Interviewer: A methionine on a helix of the target, the regulatory protein RecX from Bacteroidales, lies against the first and second helices of a 91-residue minibinder.

The target sequence is: MKIYTEEELLNKTSSLCSTSEHCISEIDDKLRRRGASEEMIGHIISKLLKENFIDETRYAKAFVRDKYRFNKWGIAKIRLALKMKRINHNDIETALDEIDRKEYLSILGDIIQSKRKSVKAKDKYEMNGKLIRFALSKGYEIDEIRLIIEQ

The starting binder is: GDDDDDDDDDEDNEERQERKDAALEQSFRVFYQLIEEVKEPELAALVQKAAPLLMPGDLGDFVDGSKKVLKKLKDPELRAKLKSIIEALEQ

Predicted structure:
């Protein structure tokens, strides 16, 4: 097993944070996998926070924008994913509040329309059921989905 | 051939699917609540292992993970919610 010094781990993680956003839990996990002690992890994360390599408000906002625009995730799925990463409640909700509501619903409409082209169904009822299940799995809310499908 | 009772089977399937749909939607909220409220380390670890299975939508593995959580979960309200989700997603 290779043994890393605290300085080597700090350099690796600060370099990683320079190329893309990371949250505390991600860096914590990477350090533990490399054998860092609890004390080393605490020192490194404190320094990354102090030097703004990690900023969980910034992380959450970037995560939300990426997931709803790129992965086409609904808010419920994004909220849970950030909670799993141990992002605090205020950062999660602040980031979700930045979602452009019109853009978000337009994306839902687009993915439903695209899915409709690839789904085979006997009638309109069966088609709508398959579309609803698809959109629910991506984290969208049933009321929003029904509003779009009825259009 | 065998005369299939399509209308009765379709309506039973529709009700089953509606329960599955509601359970899937509720699963996101219930697991958010579980992560927030469960403090016991062993149970929290089970919750953290099961929650990611919702992300790719692998409901079979998610149900299995949820059953492990249910086995140790003691809060009556959360137990009822989680049990209802598991039952709907299984059948």
């Amino acid at each position: 097993m290779k043994i890393y010094t605290e300085e080597e781990l700090l350099n690796k993680t600060s370099s990683l944070c320079s190329t893309s956003e990371h949250c505390i839990s991600e860096i914590d996990d990477k350090l533990r996998r490399r054998g860092a002690s609890e004390e080393m992890i605490g020192h490194i994360i404190s320094k990354l926070l102090k030097e703004n390599f990690i900023d969980e408000t910034r992380y959450a906002k970037a995560f939300v924008r990426d997931k709803y625009r790129f992965n086409k995730w609904g808010i419920a799925k994004i909220r849970l994913a950030l909670k799993m990463k141990r992002i605090n409640h205020n950062d999660i909700e602040t980031a979700l509040d930045e979602i452009d509501r019109k853009e978000y619903l337009s994306i839902l409409g687009d993915i439903i329309q695209s899915k409709r082209k690839s789904v085979k169904a006997k009638d309109k009822y069966e088609m709508n059921g398959k579309l609803i299940r698809f959109a629910l799995s991506k984290g969208y809310e049933i009321d929003e989905i029904r509003l779009i499908i009825e259009q | 051939g065998d005369d299939d009772d399509d209308d009765d089977d379709d309506e039973d399937n529709e009700e089953r699917q509606e329960r599955k749909d509601a359970a899937l939607e509720q699963s996101f909220r219930v697991f958010y609540q579980l992560i927030e409220e469960v403090k016991e380390p062993e149970l929290a670890a089970l919750v953290q292992k099961a929650a990611p299975l919702l992300m790719p939508g692998d409901l079979g593995d998610f149900v299995d993970g949820s059953k492990k959580v249910l086995k140790k979960l003691k809060d009556p309200e959360l137990r009822a919610k989680l049990k209802s989700i598991i039952e709907a997603l299984e059948q």

How are its mutants judged?

Designer: Each is compared with the parent, the best design so far. Structures and binding outcomes alike are computed, not measured.

Interviewer: What does p.Met55Leu do? In the binder's second helix, Met55 rests against target Trp73, Lys77 and Leu80.

Designer: It is predicted to destabilize the complex. Leucine keeps a backbone hydrogen bond to target Lys77 but trades Trp73 and Leu80 for Met84. Binder Phe31 also leaves target Leu80, and binder Gln17 loses its hydrogen bond to Arg133, so the cost may be spread across the interface.

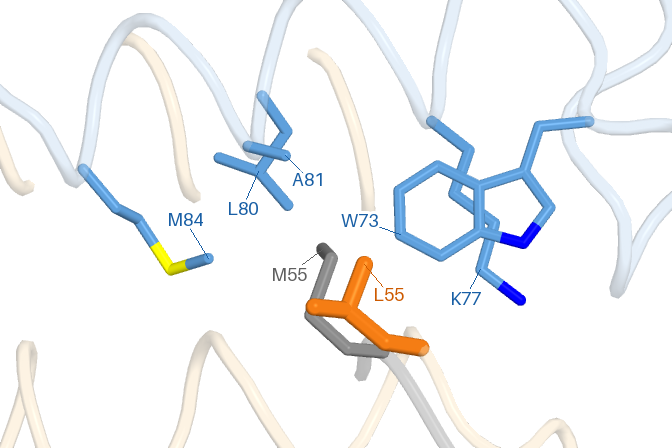
The p.Met55Leu site, with the old side chain gray, the new one orange, and target residues including Trp73, Lys77, Leu80 and Met84 blue. The close-ups each come from a single predicted structure, whose polar contacts are dashed; some don't hold up in repeat predictions, and the text doesn't count them.

Interviewer: In the first helix, binder Phe28 contacts target Ala76, Lys77, Leu80 and Gly139. What about p.Phe28Leu?

Designer: The predicted destabilization is large, and the binder can no longer be placed reliably. Leucine is hydrophobic too, but probably cannot fill the space as the broad ring does.

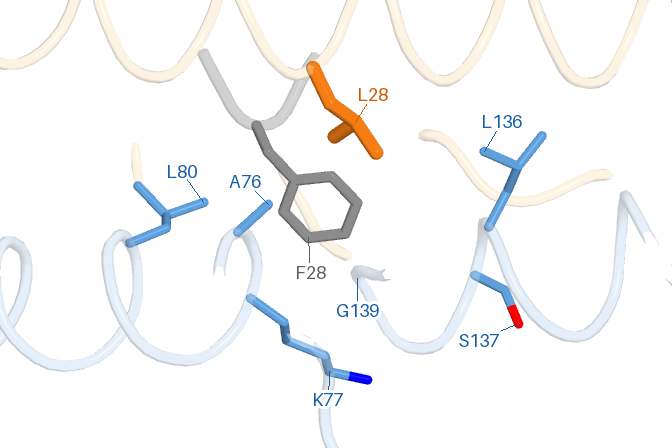
The p.Phe28Leu mutant overlaid on the parent's pose, near target Ala76, Lys77, Leu80 and Gly139.

Interviewer: And p.Asp21Glu/p.Leu24His? Both original residues touch target Leu136, and Leu24 also meets Ser137.

Designer: This pair is predicted to destabilize the complex severely. No dependable arrangement emerges. A polar histidine may suit the target's leucine poorly, but either substitution could be responsible.

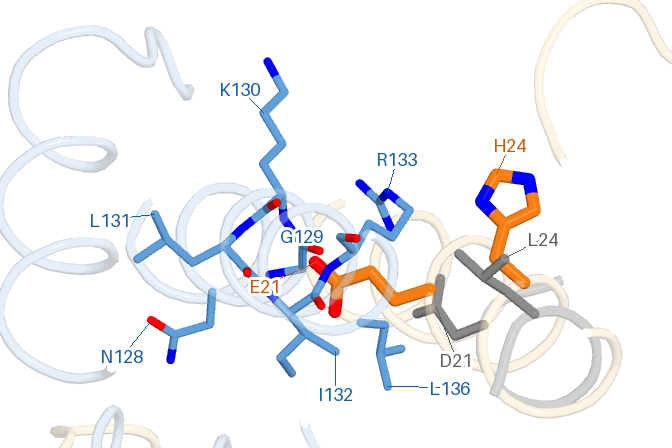
The p.Asp21Glu/p.Leu24His mutant overlaid on the parent's pose, near target Ile132, Arg133 and Leu136.

Interviewer: How does p.Tyr32Ile/p.Pro52Ile fare? Binder Tyr32 lies against target Arg79, Leu80 and Lys83 and hydrogen-bonds to His89, while binder Pro52 touches Met84.

Designer: Strong destabilization is predicted. The isoleucines keep those packing partners and binder Gln48 gains target Met84, but the His89 bond disappears, as does binder Phe31's contact with Leu80. Losing tyrosine's reach and hydroxyl is a plausible cause, though the pair cannot isolate it.

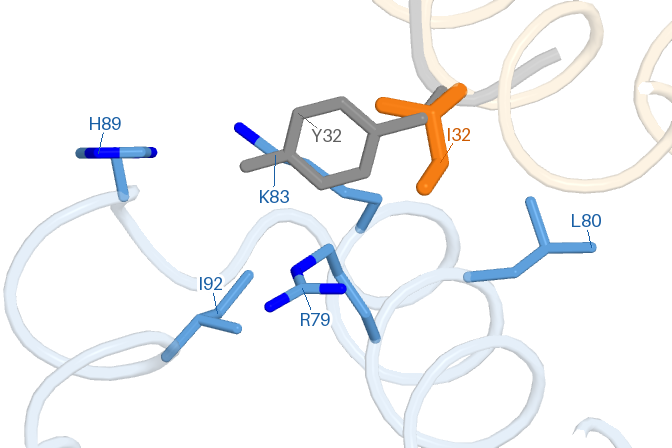
The p.Tyr32Ile substitution beside target Arg79, Leu80, Lys83 and His89.

Interviewer: Binder Glu36 leans on target Lys83. What happens with p.Glu36Ser?

Designer: It is predicted to destabilize the complex. Serine hydrogen-bonds to that lysine, but this apparently does not replace the packing of a longer side chain.

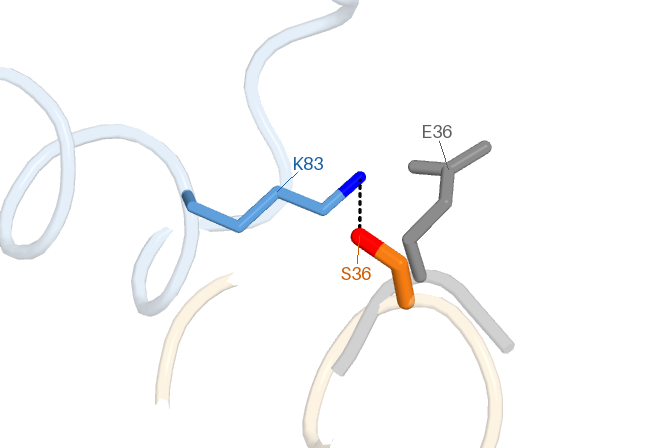
The p.Glu36Ser substitution beside target Lys83.

Interviewer: What about p.Glu25Gln? Binder Glu25 touches target Leu136 and Ile142 and hydrogen-bonds to the Ile142 backbone.

Designer: This is predicted to stabilize the complex, and the mutant becomes the parent. Glutamine keeps the backbone bond and adds packing and a hydrogen bond with Glu141 in the target's loop. A neutral amide probably suits that acidic neighbour better than another negative charge.

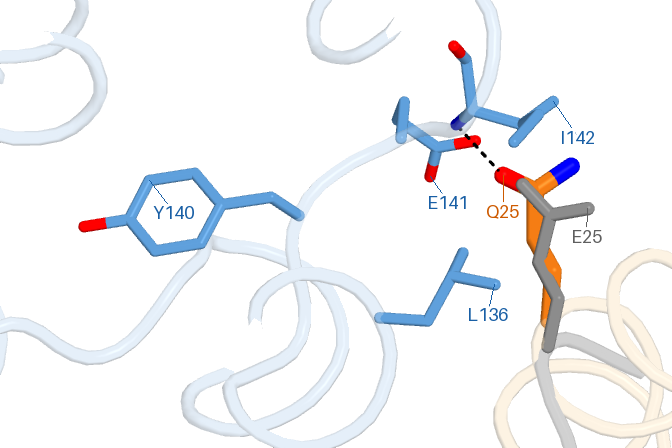
The p.Glu25Gln substitution among target Leu136, Glu141 and Ile142.

Interviewer: And p.Phe31Met/p.Met55Leu? Both original residues touch target Leu80, and Met55 also contacts Lys77.

Designer: Together they are predicted to stabilize the complex, so both carry forward. Binder Met31 keeps target Leu80, while Leu55 holds target Lys77 and shifts to Met84. Leu55 alone is unfavourable in the starting design, so flexible Met31 may accommodate or outweigh it, but no mutant isolates Met31.

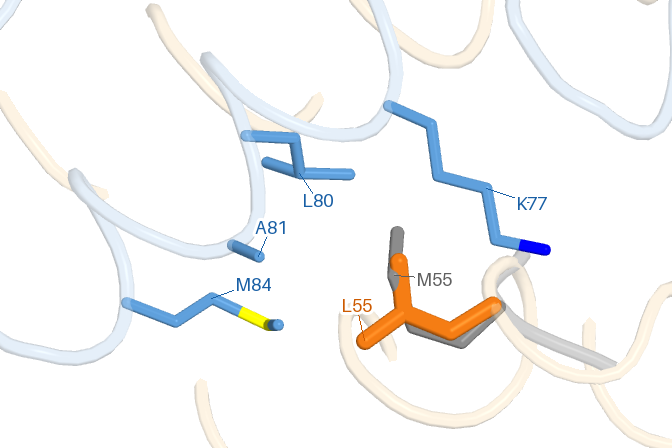
The p.Met55Leu substitution beside target Lys77, Leu80, Ala81 and Met84.

Interviewer: Binder Asn13 has no persistent target contact. What does p.Asn13Pro do?

Designer: Predicted stability is essentially unchanged, and the parent stays. Proline only grazes target Tyr125. It may be tolerated because it falls early in the helix.

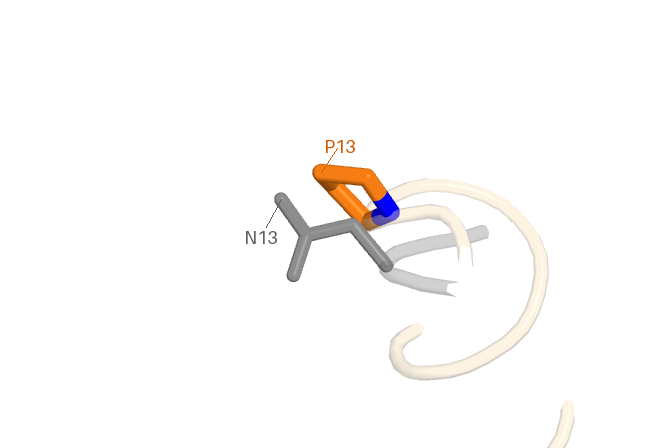
The p.Asn13Pro substitution, with no target residue close enough to draw.

Interviewer: And p.Glu11Ala, at another binder position without a lasting partner?

Designer: It is predicted neither to stabilize nor to destabilize the complex, and is not kept. Alanine finds no partner either, suggesting that this charge contributes little.

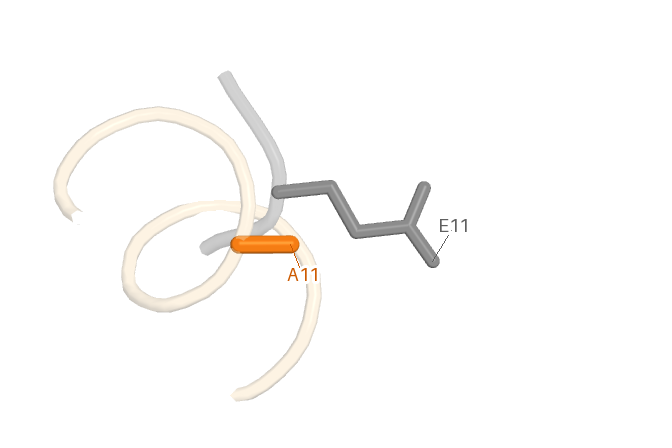
The p.Glu11Ala substitution, with no target residue within drawing range.

Interviewer: What about p.Asp12Gln/p.Gln48Pro? Binder Asp12 has no regular contact, and Gln48 just brushes target Met84 and Arg86.

Designer: The pair is predicted to destabilize the complex. Neither new residue engages the target. Proline lacks the backbone hydrogen a helix needs and could disturb the second helix, though this pair alone cannot show that.

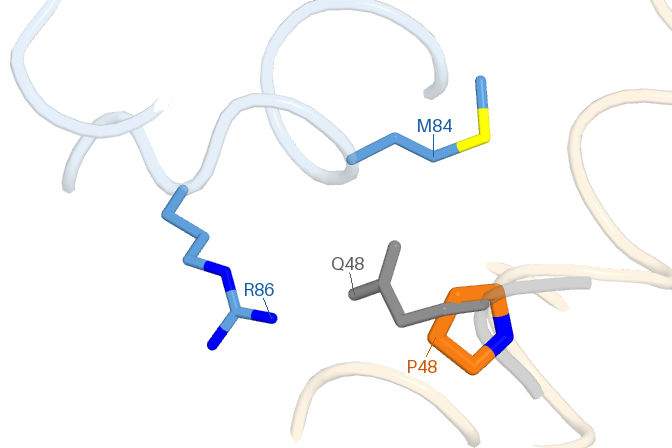
The p.Gln48Pro substitution near target Met84 and Arg86.

Interviewer: Binder Asp21 touches target Leu136, and binder Met31 touches Leu80. How does p.Asp21His/p.Met31Ile fare?

Designer: The prediction is a destabilized complex. Histidine hydrogen-bonds to the target's Gly129 backbone and meets Ile132, Arg133 and Leu136, while isoleucine keeps Leu80. Binder Glu14 gains a backbone bond to target Tyr125, but binder Tyr32 loses its His89 bond and binder Ile35 leaves Met84. Gains at one end of the helix may cost the other end its fit, through either substitution.

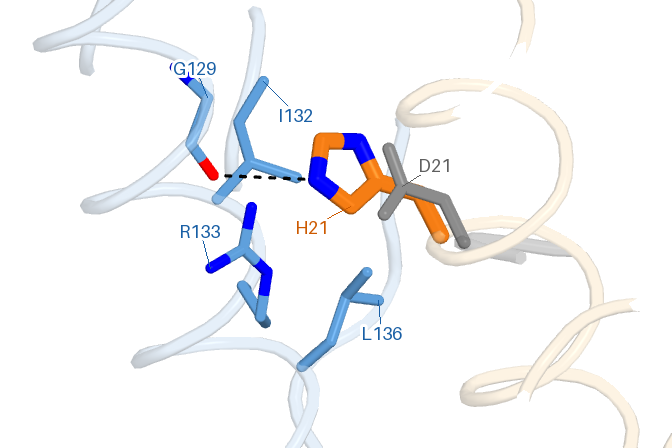
The p.Asp21His substitution among target Gly129, Ile132, Arg133 and Leu136.

Interviewer: What does p.Asp12Gln do alone, given that the aspartate has no settled contact?

Designer: It leaves predicted stability about level, so the parent stays. Glutamine remains unengaged, although binder Glu14 gains the backbone bond to target Tyr125. This points to Pro48 as the likely liability in the earlier pair.

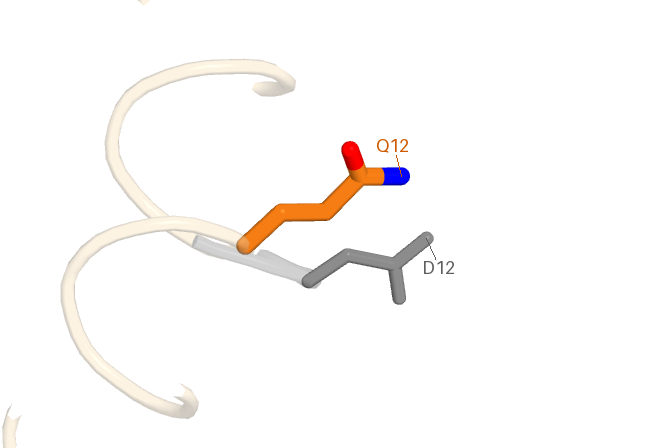
The p.Asp12Gln substitution, with no target residue near enough to show.

Interviewer: And p.Phe28Ile/p.Gln48Trp? The phenylalanine sits among target Ala76, Lys77, Leu80 and Gly139, and the glutamine skims Met84 and Arg86.

Designer: This is predicted to destabilize the complex greatly, leaving no trustworthy placement. Bulky tryptophan may contribute, but the resemblance to p.Phe28Leu suggests that a smaller, branched side chain cannot replace the ring.

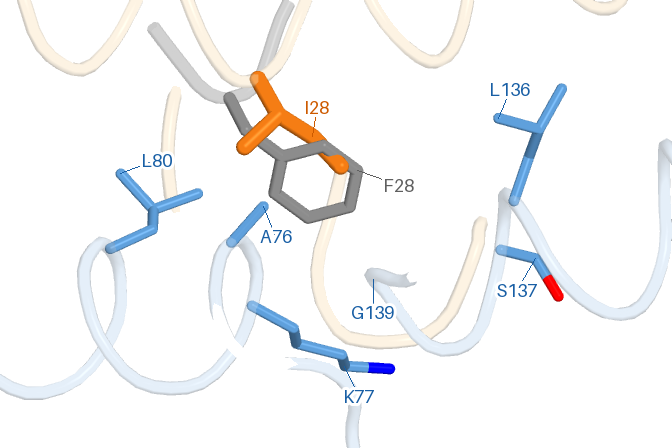
The p.Phe28Ile substitution overlaid on the parent's pose, near target Ala76, Lys77, Leu80 and Gly139.

Interviewer: Binder Pro52 rests on target Met84. What happens with p.Pro52Gln?

Designer: It is predicted to stabilize the complex and gives the new parent. Glutamine retains Met84, binder Gln48 now packs against that methionine and hydrogen-bonds to its backbone, and binder Leu55 gains target Leu80. Removing proline may let the second helix settle closer. Any such benefit from the earlier Ile52 could be masked by the loss of Tyr32.

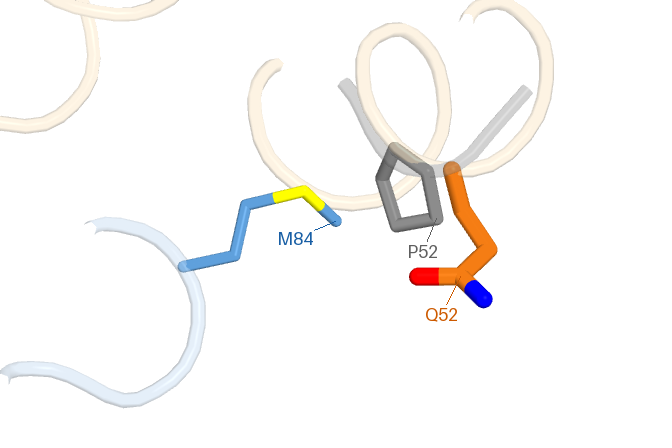
The p.Pro52Gln substitution beside target Met84.

Interviewer: What about p.Glu36Gln/p.Gln48Met? Binder Glu36 now forms a salt bridge with target Lys83, and Gln48 has that backbone bond.

Designer: No real change in stability is predicted, and neither is kept. Gln36 lies against target Lys83 and Met48 against target Met84, without those polar bonds. Packing by long side chains may suffice, consistent with serine's result at position 36, although opposing effects could cancel.

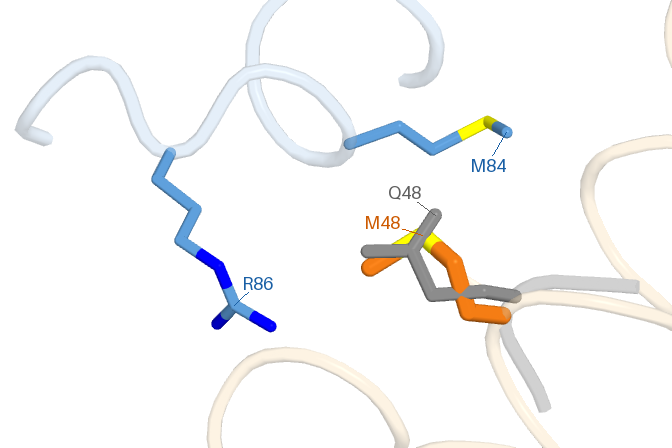
The p.Gln48Met substitution near target Met84 and Arg86.

Interviewer: And p.Arg29Lys/p.Ile35Leu? Binder Arg29 forms a salt bridge with target Glu141, while Ile35 contacts target Lys83 and Met84.

Designer: The complex is predicted to be about as stable, so the parent stays. Lysine scarcely reaches Glu141, and leucine keeps isoleucine's partners. Binder Gln25 gains a hydrogen bond to target Glu141 but leaves Leu136, and other packing contacts come and go. These exchanges may balance.

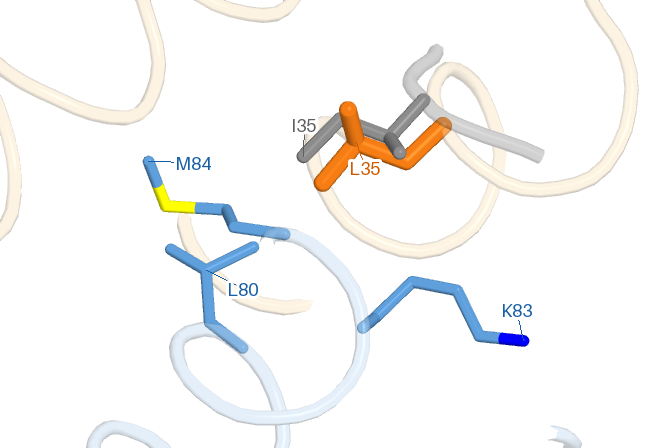
The p.Ile35Leu substitution beside target Leu80, Lys83 and Met84.

Interviewer: Which design is best overall?

Designer: The one carrying p.Glu25Gln/p.Phe31Met/p.Pro52Gln/p.Met55Leu. Together these are predicted to stabilize the complex greatly relative to the start, with a confidently modelled interface.

Its sequence is: GDDDDDDDDDEDNEERQERKDAALQQSFRVMYQLIEEVKEPELAALVQKAAQLLLPGDLGDFVDGSKKVLKKLKDPELRAKLKSIIEALEQ

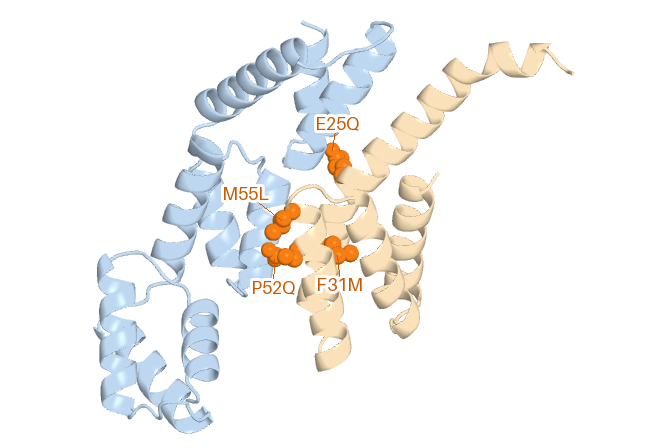
The whole final complex, with the target pale blue, the binder pale orange and side chains that differ from the start as orange spheres.

Interviewer: What does this target want from a binder?

Designer: The predictions favour hydrophobic cover over target Leu80 and Met84. On the binder, that means an aromatic Phe28, supported by Met31 paired with Leu55 and an aliphatic residue at 35. Tyr32, reaching target His89, and Asp21 and Leu24, against target Leu136, also look worth keeping, though that evidence comes from paired substitutions. Around this core, the predictions favour a neutral amide at 25 beside target Glu141, a long side chain at 36 along target Lys83, and glutamine at 52 against target Met84. They disfavour smaller aliphatic residues at 28, serine at 36, and proline at 52 or, probably, 48.